# Shaping a nanobody against a DUF5615 protein

The target is a DUF5615 domain-containing protein from Haloferacales, possibly just one domain of it.

Target sequence: MFGEFTEDAELLAWCGEHGVALMTNNARDFEELHREIDHAGLLLYYDQNRPDEDPEGLARVVDEVFTQYGATDIENEVVDLDEWYDWLHG

Its site mixes acidic residues (D73, E77, D80, E83) with aliphatic and aromatic ones (A27, L44, Y69, V78, W84, W87).

Starting nanobody: EVQLVESGGGVVQPGGSLRLSCAASGFSFRTSFMYWYRQAAGIERELIARILPNDFSDYVDSVKGRFTISRDNSENTMYLQMNSLRAEDTGLYYCAARFYDFSGGGREQYWGQGTLVTVSS

Structure prediction before any mutation:
């Protein structure tokens, strides 16, 4: 395997050790890992074009998530950024 | 496995009250948006209330002031307190959640089986 999968595991673990949530649109690669590895939060967005099309909007969403939760409230949790985006901009 | 199980429906007279519950499992409840929908005979299922992970809530006009949505993250349970019930509130009430479903390969909306509320004299 172990190349890309191992690198994802190392990234998620590093994020957890440093108290940093991991933001990605590649949910498939993290499906098993997020349950097996302690982490500081997995922030998912589905629309891969969103960072380019509305970077300020995405930044506001991330800021709102951390305003509402605090760092420890999303440990080992998955957060749907697209749902937050729809709420903030809807 | 994602499960949403509604309970608390029943028969009640106009002006009465009911409290619905939605027990959730199999996903990150604490970080999910949760929803109540209802479906009366002959019409499409309609959103009536939603509650955000930060407990902010909003409602359609027809239930504002009468219904209150709430959540208890320690019990993975959402509630709908329904007061001043009217005949037009009769229907099948569903809880729903939207989130990224790893096994489904994308964002999905999940539904419970529904709980029946009948408001009748």
């Amino acid at each position: 395997m172990f190349g890309e999968f191992t690198e994802d595991a190392e990234l998620l673990a590093w994020c957890g050790e440093h108290g940093v949530a991991l933001m990605t649109n590649n949910a498939r690669d993290f499906e098993e890992l997020h349950r097996e590895i302690d982490h500081a939060g997995l922030l998912l967005y589905y629309d891969q074009n969103r960072p380019d099309e509305d970077p300020e909007g995405l930044a506001r969403v991330v800021d709102e998530v951390f305003t509402q939760y605090g760092a420890t409230d999303i440990e080992n949790e998955v957060v749907d950024l697209d749902e937050w985006y729809d709420w903030l901009h809807g | 496995e994602v499960q949403l199980v509604e309970s608390g429906g029943g028969v009640v007279q106009p002006g009465g009250s009911l409290r619905l519950s939605c027990a959730a499992s199999g996903f990150s409840f604490r970080t999910s948006f949760m929803y109540w929908y209802r479906q009366a005979a002959g019409i499409e299922r309609e959103l009536i209330a939603r509650i955000l992970p930060n407990d902010f809530s909003d409602y359609v006009d027809s239930v504002k002031g009468r219904f209150t949505i709430s959540r208890d993250n320690s019990e993975n349970t959402m509630y709908l307190q329904m007061n001043s019930l009217r005949a037009e509130d009769t229907g099948l009430y569903y809880c729903a959640a939207r989130f990224y479903d790893f096994s489904g390969g994308g964002r999905e909306q999940y539904w419970g089986q529904g709980t029946l509320v009948t408001v009748s004299s």

Structures and effects on binding are all computed, reflecting a model's judgment of the interface rather than any measurement. Numbering is sequential along each chain, not by an antibody scheme. Each mutant is made from the parent, the best design so far, and residues are the binder's unless assigned to the target.

## CDR3 and CDR1

The starting nanobody cannot be placed reliably on the target, so its contacts are unknown. Does the CDR3 mutant F102L retain less affinity than this parent?

Prediction: No, about the same. Trading the ring for leucine leaves the placement uncertain, and the parent stays.

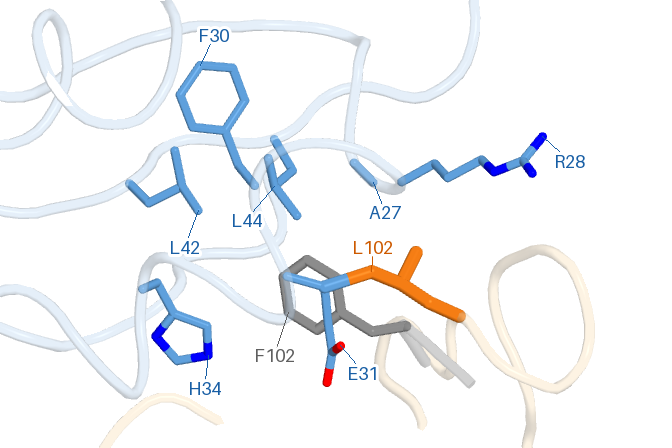
F102L with target A27, E31, H34 and L44, showing the old side chain in gray, the new in orange and target residues in blue. Only one of the repeated predictions is pictured each time, with dashes for its possible hydrogen bonds; some don't hold up in repeat predictions, and the text doesn't count them.

Does pairing F102L with R107T, which removes a CDR3 charge, make the binder stickier?

Prediction: No, less sticky. R107T appears costly in this setting, though no dependable contacts show why.

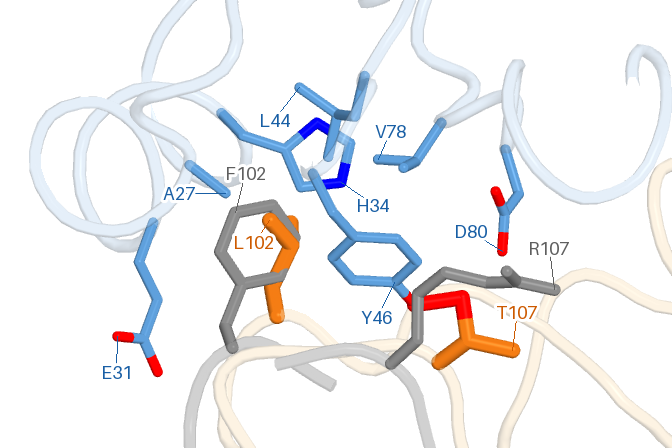
F102L and R107T with target E31, L44 and D80.

Is R30I in CDR1, together with Y100F and S103H in CDR3, harmful or helpful?

Prediction: Neither, apparently. The binding mode remains unresolved, and the parent is unchanged.

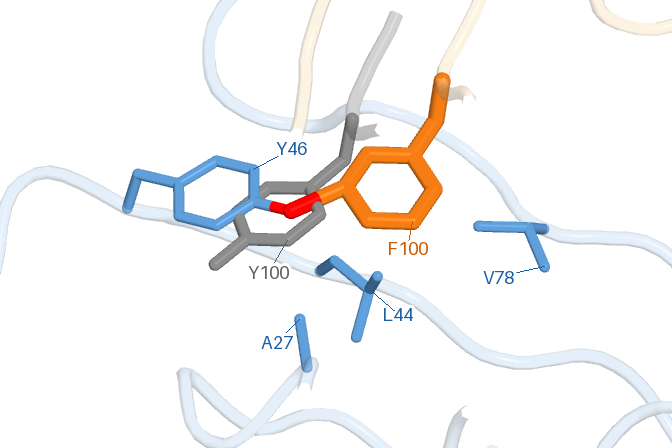
Y100F with target A27, L44, Y46 and V78.

Does a mutant combining Y100F, F102L and R107T retain less affinity than the parent?

Prediction: Yes, it retains less. Removing the tyrosine hydroxyl does not rescue the earlier pair.

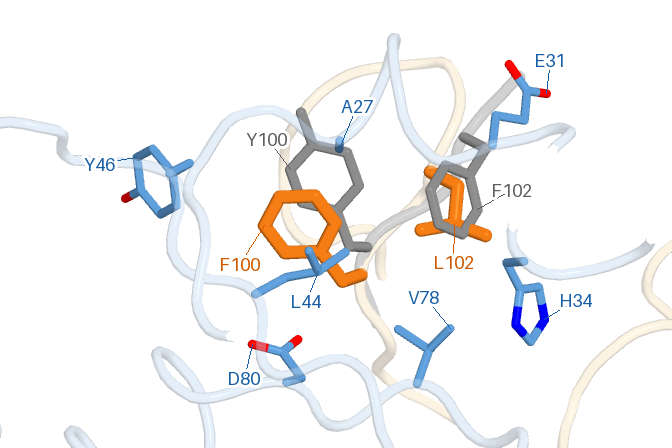
F102L and Y100F with target A27, E31, L44 and Y46.

Does R30H alone make the nanobody stickier?

Prediction: No, less sticky. Histidine is shorter and mostly uncharged, but without a trustworthy structure the cause stays open.

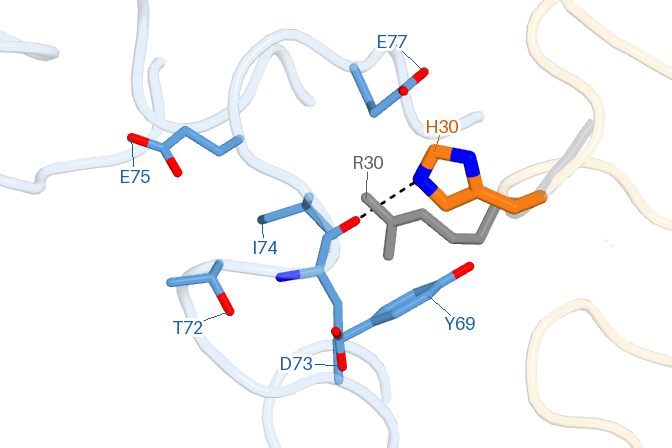
R30H with target D73, E75 and E77.

Is combining S28V and R30M in CDR1 with F99K in CDR3 harmful or helpful?

Prediction: Harmful, apparently. There is again no settled interface to explain it.

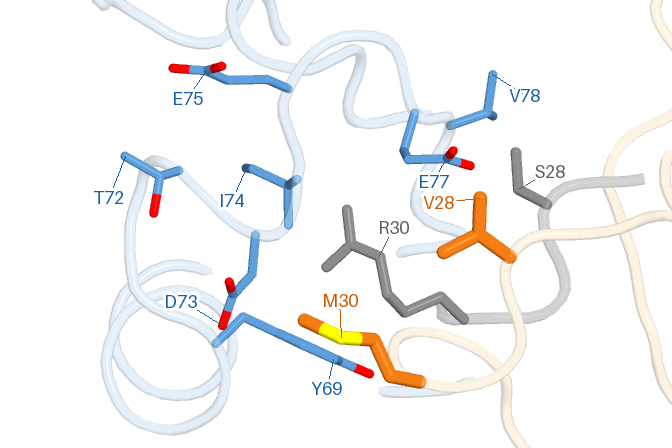
R30M and S28V with target Y69, D73 and E77.

## CDR2 and its neighboring loops

F56A trims a CDR2 ring, while F102L and S103H alter CDR3. Does this mutant retain less affinity than the parent?

Prediction: No, it holds more, and becomes the parent. A defined complex emerges: A56 rests against target W87 and L102 against target R28 and E31, while H103 finds no lasting partner. Less bulk at 56 may let the binder seat itself, but F56A is never tested alone.

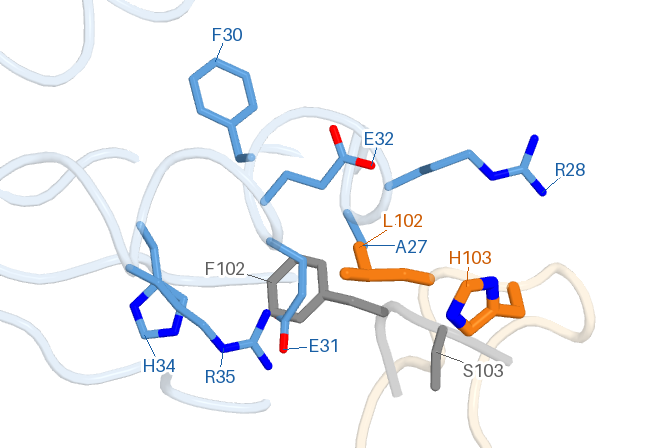
F102L and S103H with target R28, E31 and H34.

R30 now forms salt bridges with target D73 and E77 and a hydrogen bond to the former's backbone. T31 touches target E77 and V79 and bonds to the backbone of target V78, while L52 lies against target W84 and W87. Do R30Y, T31W and L52M make the binder stickier?

Prediction: No, less sticky. The placement turns uncertain, plausibly because charge pairing is lost and large rings crowd CDR1.

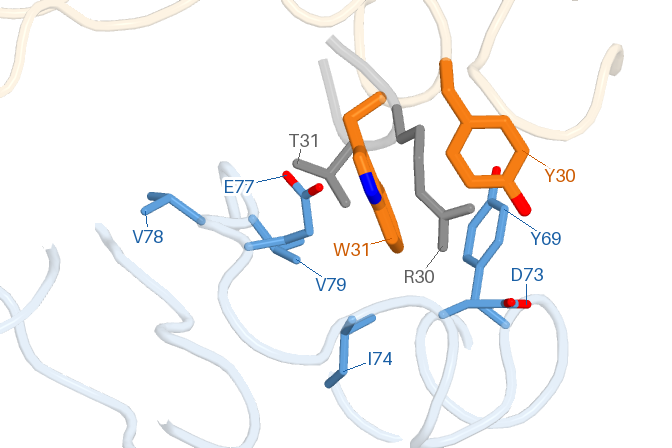
T31W and R30Y with target D73, E77 and V78.

## Around the target's acids and tryptophans

R107 makes salt bridges with target D80 and E83. Is R107F harmful or helpful?

Prediction: Very harmful, apparently. The model can no longer settle on a complex. A nonpolar ring probably suits these carboxylates poorly, offering neither charge nor hydrogen bonds.

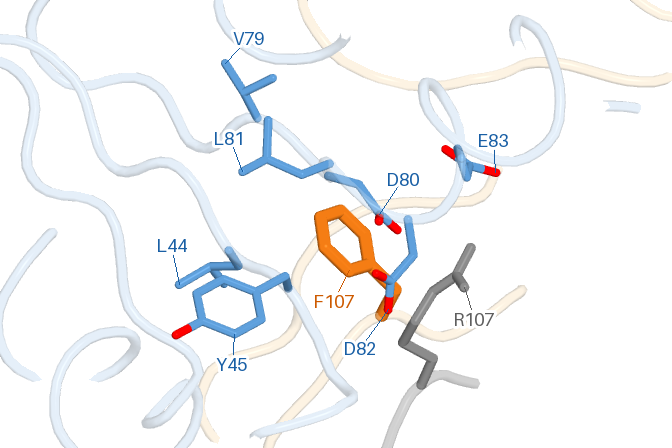
R107F, laid onto the parent's pose, with target D80, D82 and E83.

F33 in CDR1 nestles against target E83, W84 and W87, whereas G104 in CDR3 has no consistent contact. Does a mutant with F33M and G104N retain less affinity?

Prediction: Yes, far less, and its position becomes unclear. Losing aromatic packing against the tryptophans could be responsible, as could losing glycine's flexibility.

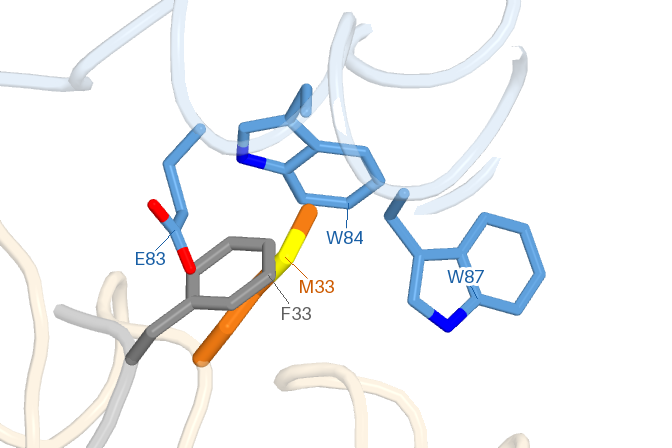
F33M with target E83, W84 and W87.

L52 meets the same two tryptophans. Y100 touches target A27, L44 and Y46, and hydrogen-bonds to target D82 and the backbone of target Y46. Do L52P and Y100W make the binder stickier?

Prediction: No, about equally sticky, so the parent stays. P52 still meets both tryptophans. W100 keeps target A27 and Y46 but lacks the hydrogen bonds, and R107 loses its bridge to target E83. Those interactions may be dispensable, or their loss offset.

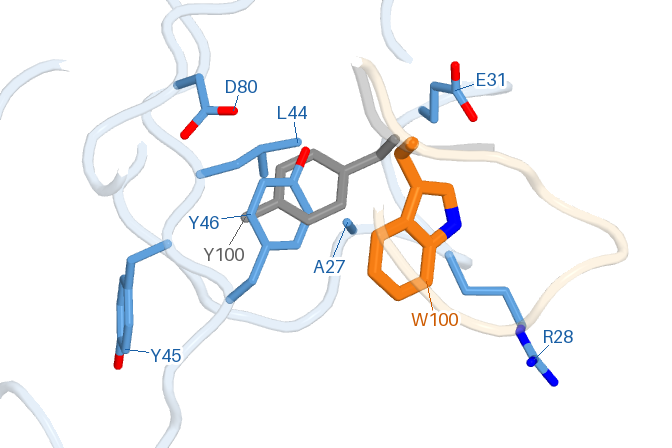
Y100W with target A27, L44 and Y46.

In CDR1, S28 hydrogen-bonds to target E77 and Y35 to target E83. R107 pairs with target D80 and E83. Is the set S28T, Y35F and R107K harmful or helpful?

Prediction: Harmful, apparently, leaving no reliable placement. Even conservative swaps may upset polar contacts: phenylalanine lacks the bonding hydroxyl, and lysine keeps arginine's charge without its geometry.

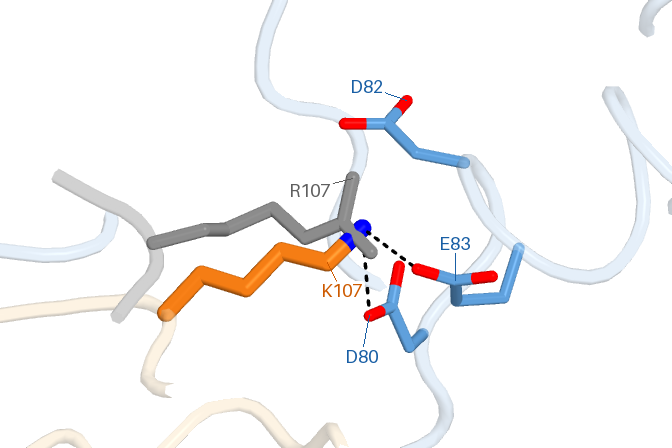
R107K with target D80, D82 and E83.

## CDR2 and CDR1 beside target Y69

L52 sits against target W84 and W87, and N54 touches and hydrogen-bonds to target Q68. Does a mutant with L52N and N54K retain less affinity?

Prediction: No, it holds more, and both mutations carry forward. N52 keeps the tryptophan contacts. K54 lies along target Q68 and Y69, bonds to the former's backbone and forms a salt bridge with target D73. That charge pair may help, though neither mutation is isolated and contacts also shift at P53, Y100 and R107.

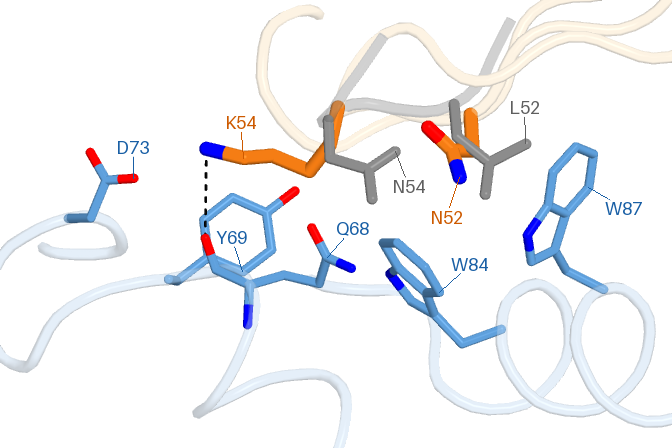
N54K and L52N with target Q68, D73, W84 and W87.

T31 now touches target Y69 and E77 and still bonds to the backbone of target V78. K54 pairs with target D73, and S57 only grazes target W87. Do T31F, K54Q and S57I make the binder stickier?

Prediction: No, less sticky. F31 reaches target I74 as well, and I57 remains peripheral. Q54 loses target Y69 and D73, while R30 loses target E77. These losses may outweigh the salt bridges gained by R98 and R107.

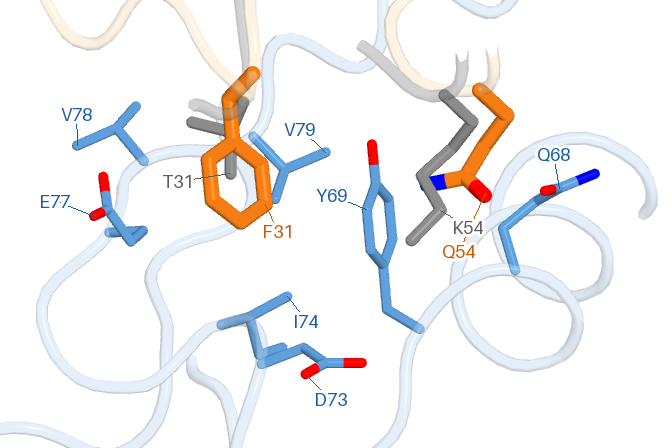
T31F and K54Q with target Y69, D73, I74 and E77.

T31V replaces the hydroxyl of that same threonine with a methyl group. Is it harmful or helpful?

Prediction: Helpful, apparently, and it joins the parent. V31 still touches target Y69 and E77, although the bond to target V78 disappears and R98 loses contact with target E83. A small nonpolar side chain probably fits better beside the tyrosine ring.

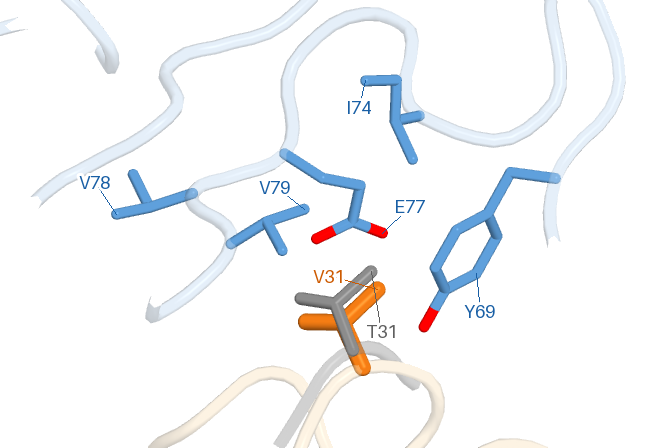
T31V with target Y69, E77 and V78.

## CDR3 and CDR2 across the target's strands and helices

In this parent, Y100 touches target A27 and Y46. R107 lies against target Y46 and D82 and bridges to target D80 and D86, while E108 has no regular partner. Does a mutant with Y100F, R107T and E108Q retain less affinity?

Prediction: No, it holds more, and becomes the parent. F100 settles among target A27, L44, Y45, V78 and D80, with a backbone hydrogen bond to that aspartate. T107 hydrogen-bonds to it too, and Q108 stays unengaged. R98 gains a salt bridge with target E83 and L102 reaches target H34, while A56 and D58 leave target W87.

CDR3 seems to reseat with better nonpolar packing. Y100F and R107T appeared together in an earlier mutant predicted to bind more weakly, so the surrounding sequence, perhaps including E108Q, likely matters.

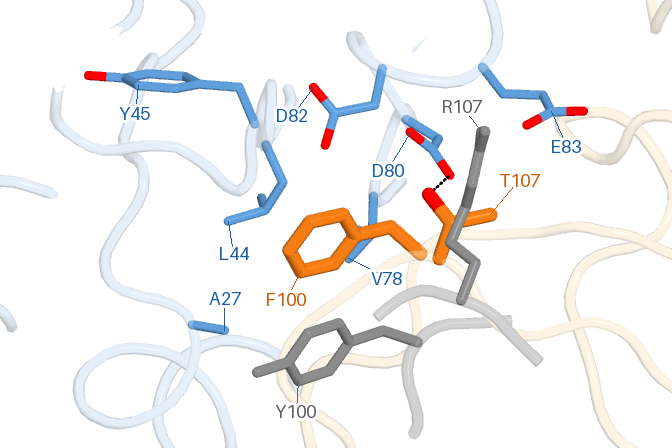
Y100F and R107T with target L44, V78 and D80, the old binder laid onto the new pose.

N52 contacts target W84 and W87, and P53 target W84. K54 touches target Q68 and Y69 and pairs with target D73. Do N52L, P53L and K54R make the binder stickier?

Prediction: No, far less sticky, and the complex becomes ill-defined. Leucine at 52 was tolerated earlier, so suspicion falls on losing proline's rigidity or reshaping the charged side chain at 54.

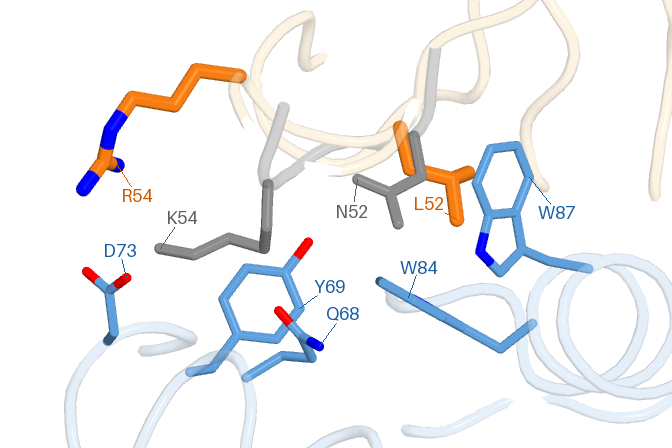
K54R and N52L, laid onto the parent's pose, with target Q68, D73, W84 and W87.

## The whole interface

The best design carries T31V, L52N, N54K, F56A, Y100F, F102L, S103H, R107T and E108Q. It is predicted to bind far better than the start, through a confidently modelled interface.

Final sequence: EVQLVESGGGVVQPGGSLRLSCAASGFSFRVSFMYWYRQAAGIERELIARINPKDASDYVDSVKGRFTISRDNSENTMYLQMNSLRAEDTGLYYCAARFFDLHGGGTQQYWGQGTLVTVSS

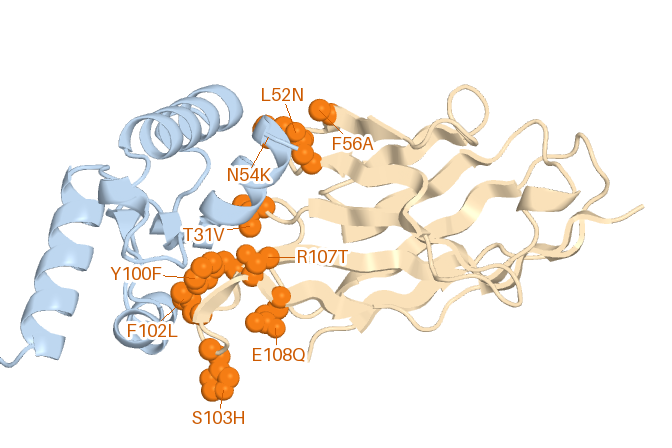
The final complex, with the target pale blue, the binder pale orange and side chains that differ from the start as orange spheres.

The predictions favor positive charges and hydrogen-bond donors facing the target's acids. R30 and K54 pair with target D73, R30 and S28 engage target E77, and R98 and Y35 meet target E83. T107 bonds to target D80, and H103 to target E31.

They also favor well-fitted nonpolar side chains: a small V31 beside target Y69, an aromatic F33 against target W84 and W87, and F100 and L102 over target A27, L44 and V78. In CDR2, the favored design keeps P53 and a small residue at 56, while position 52 accepts several side chains.

They disfavor phenylalanine at 107 among the acids, and combinations that put large rings at 31, strip polar partners from target D73, E77 or E83, or replace F33 or P53. Only T31V shows a predicted gain on its own, so the other retained mutations are supported as combinations.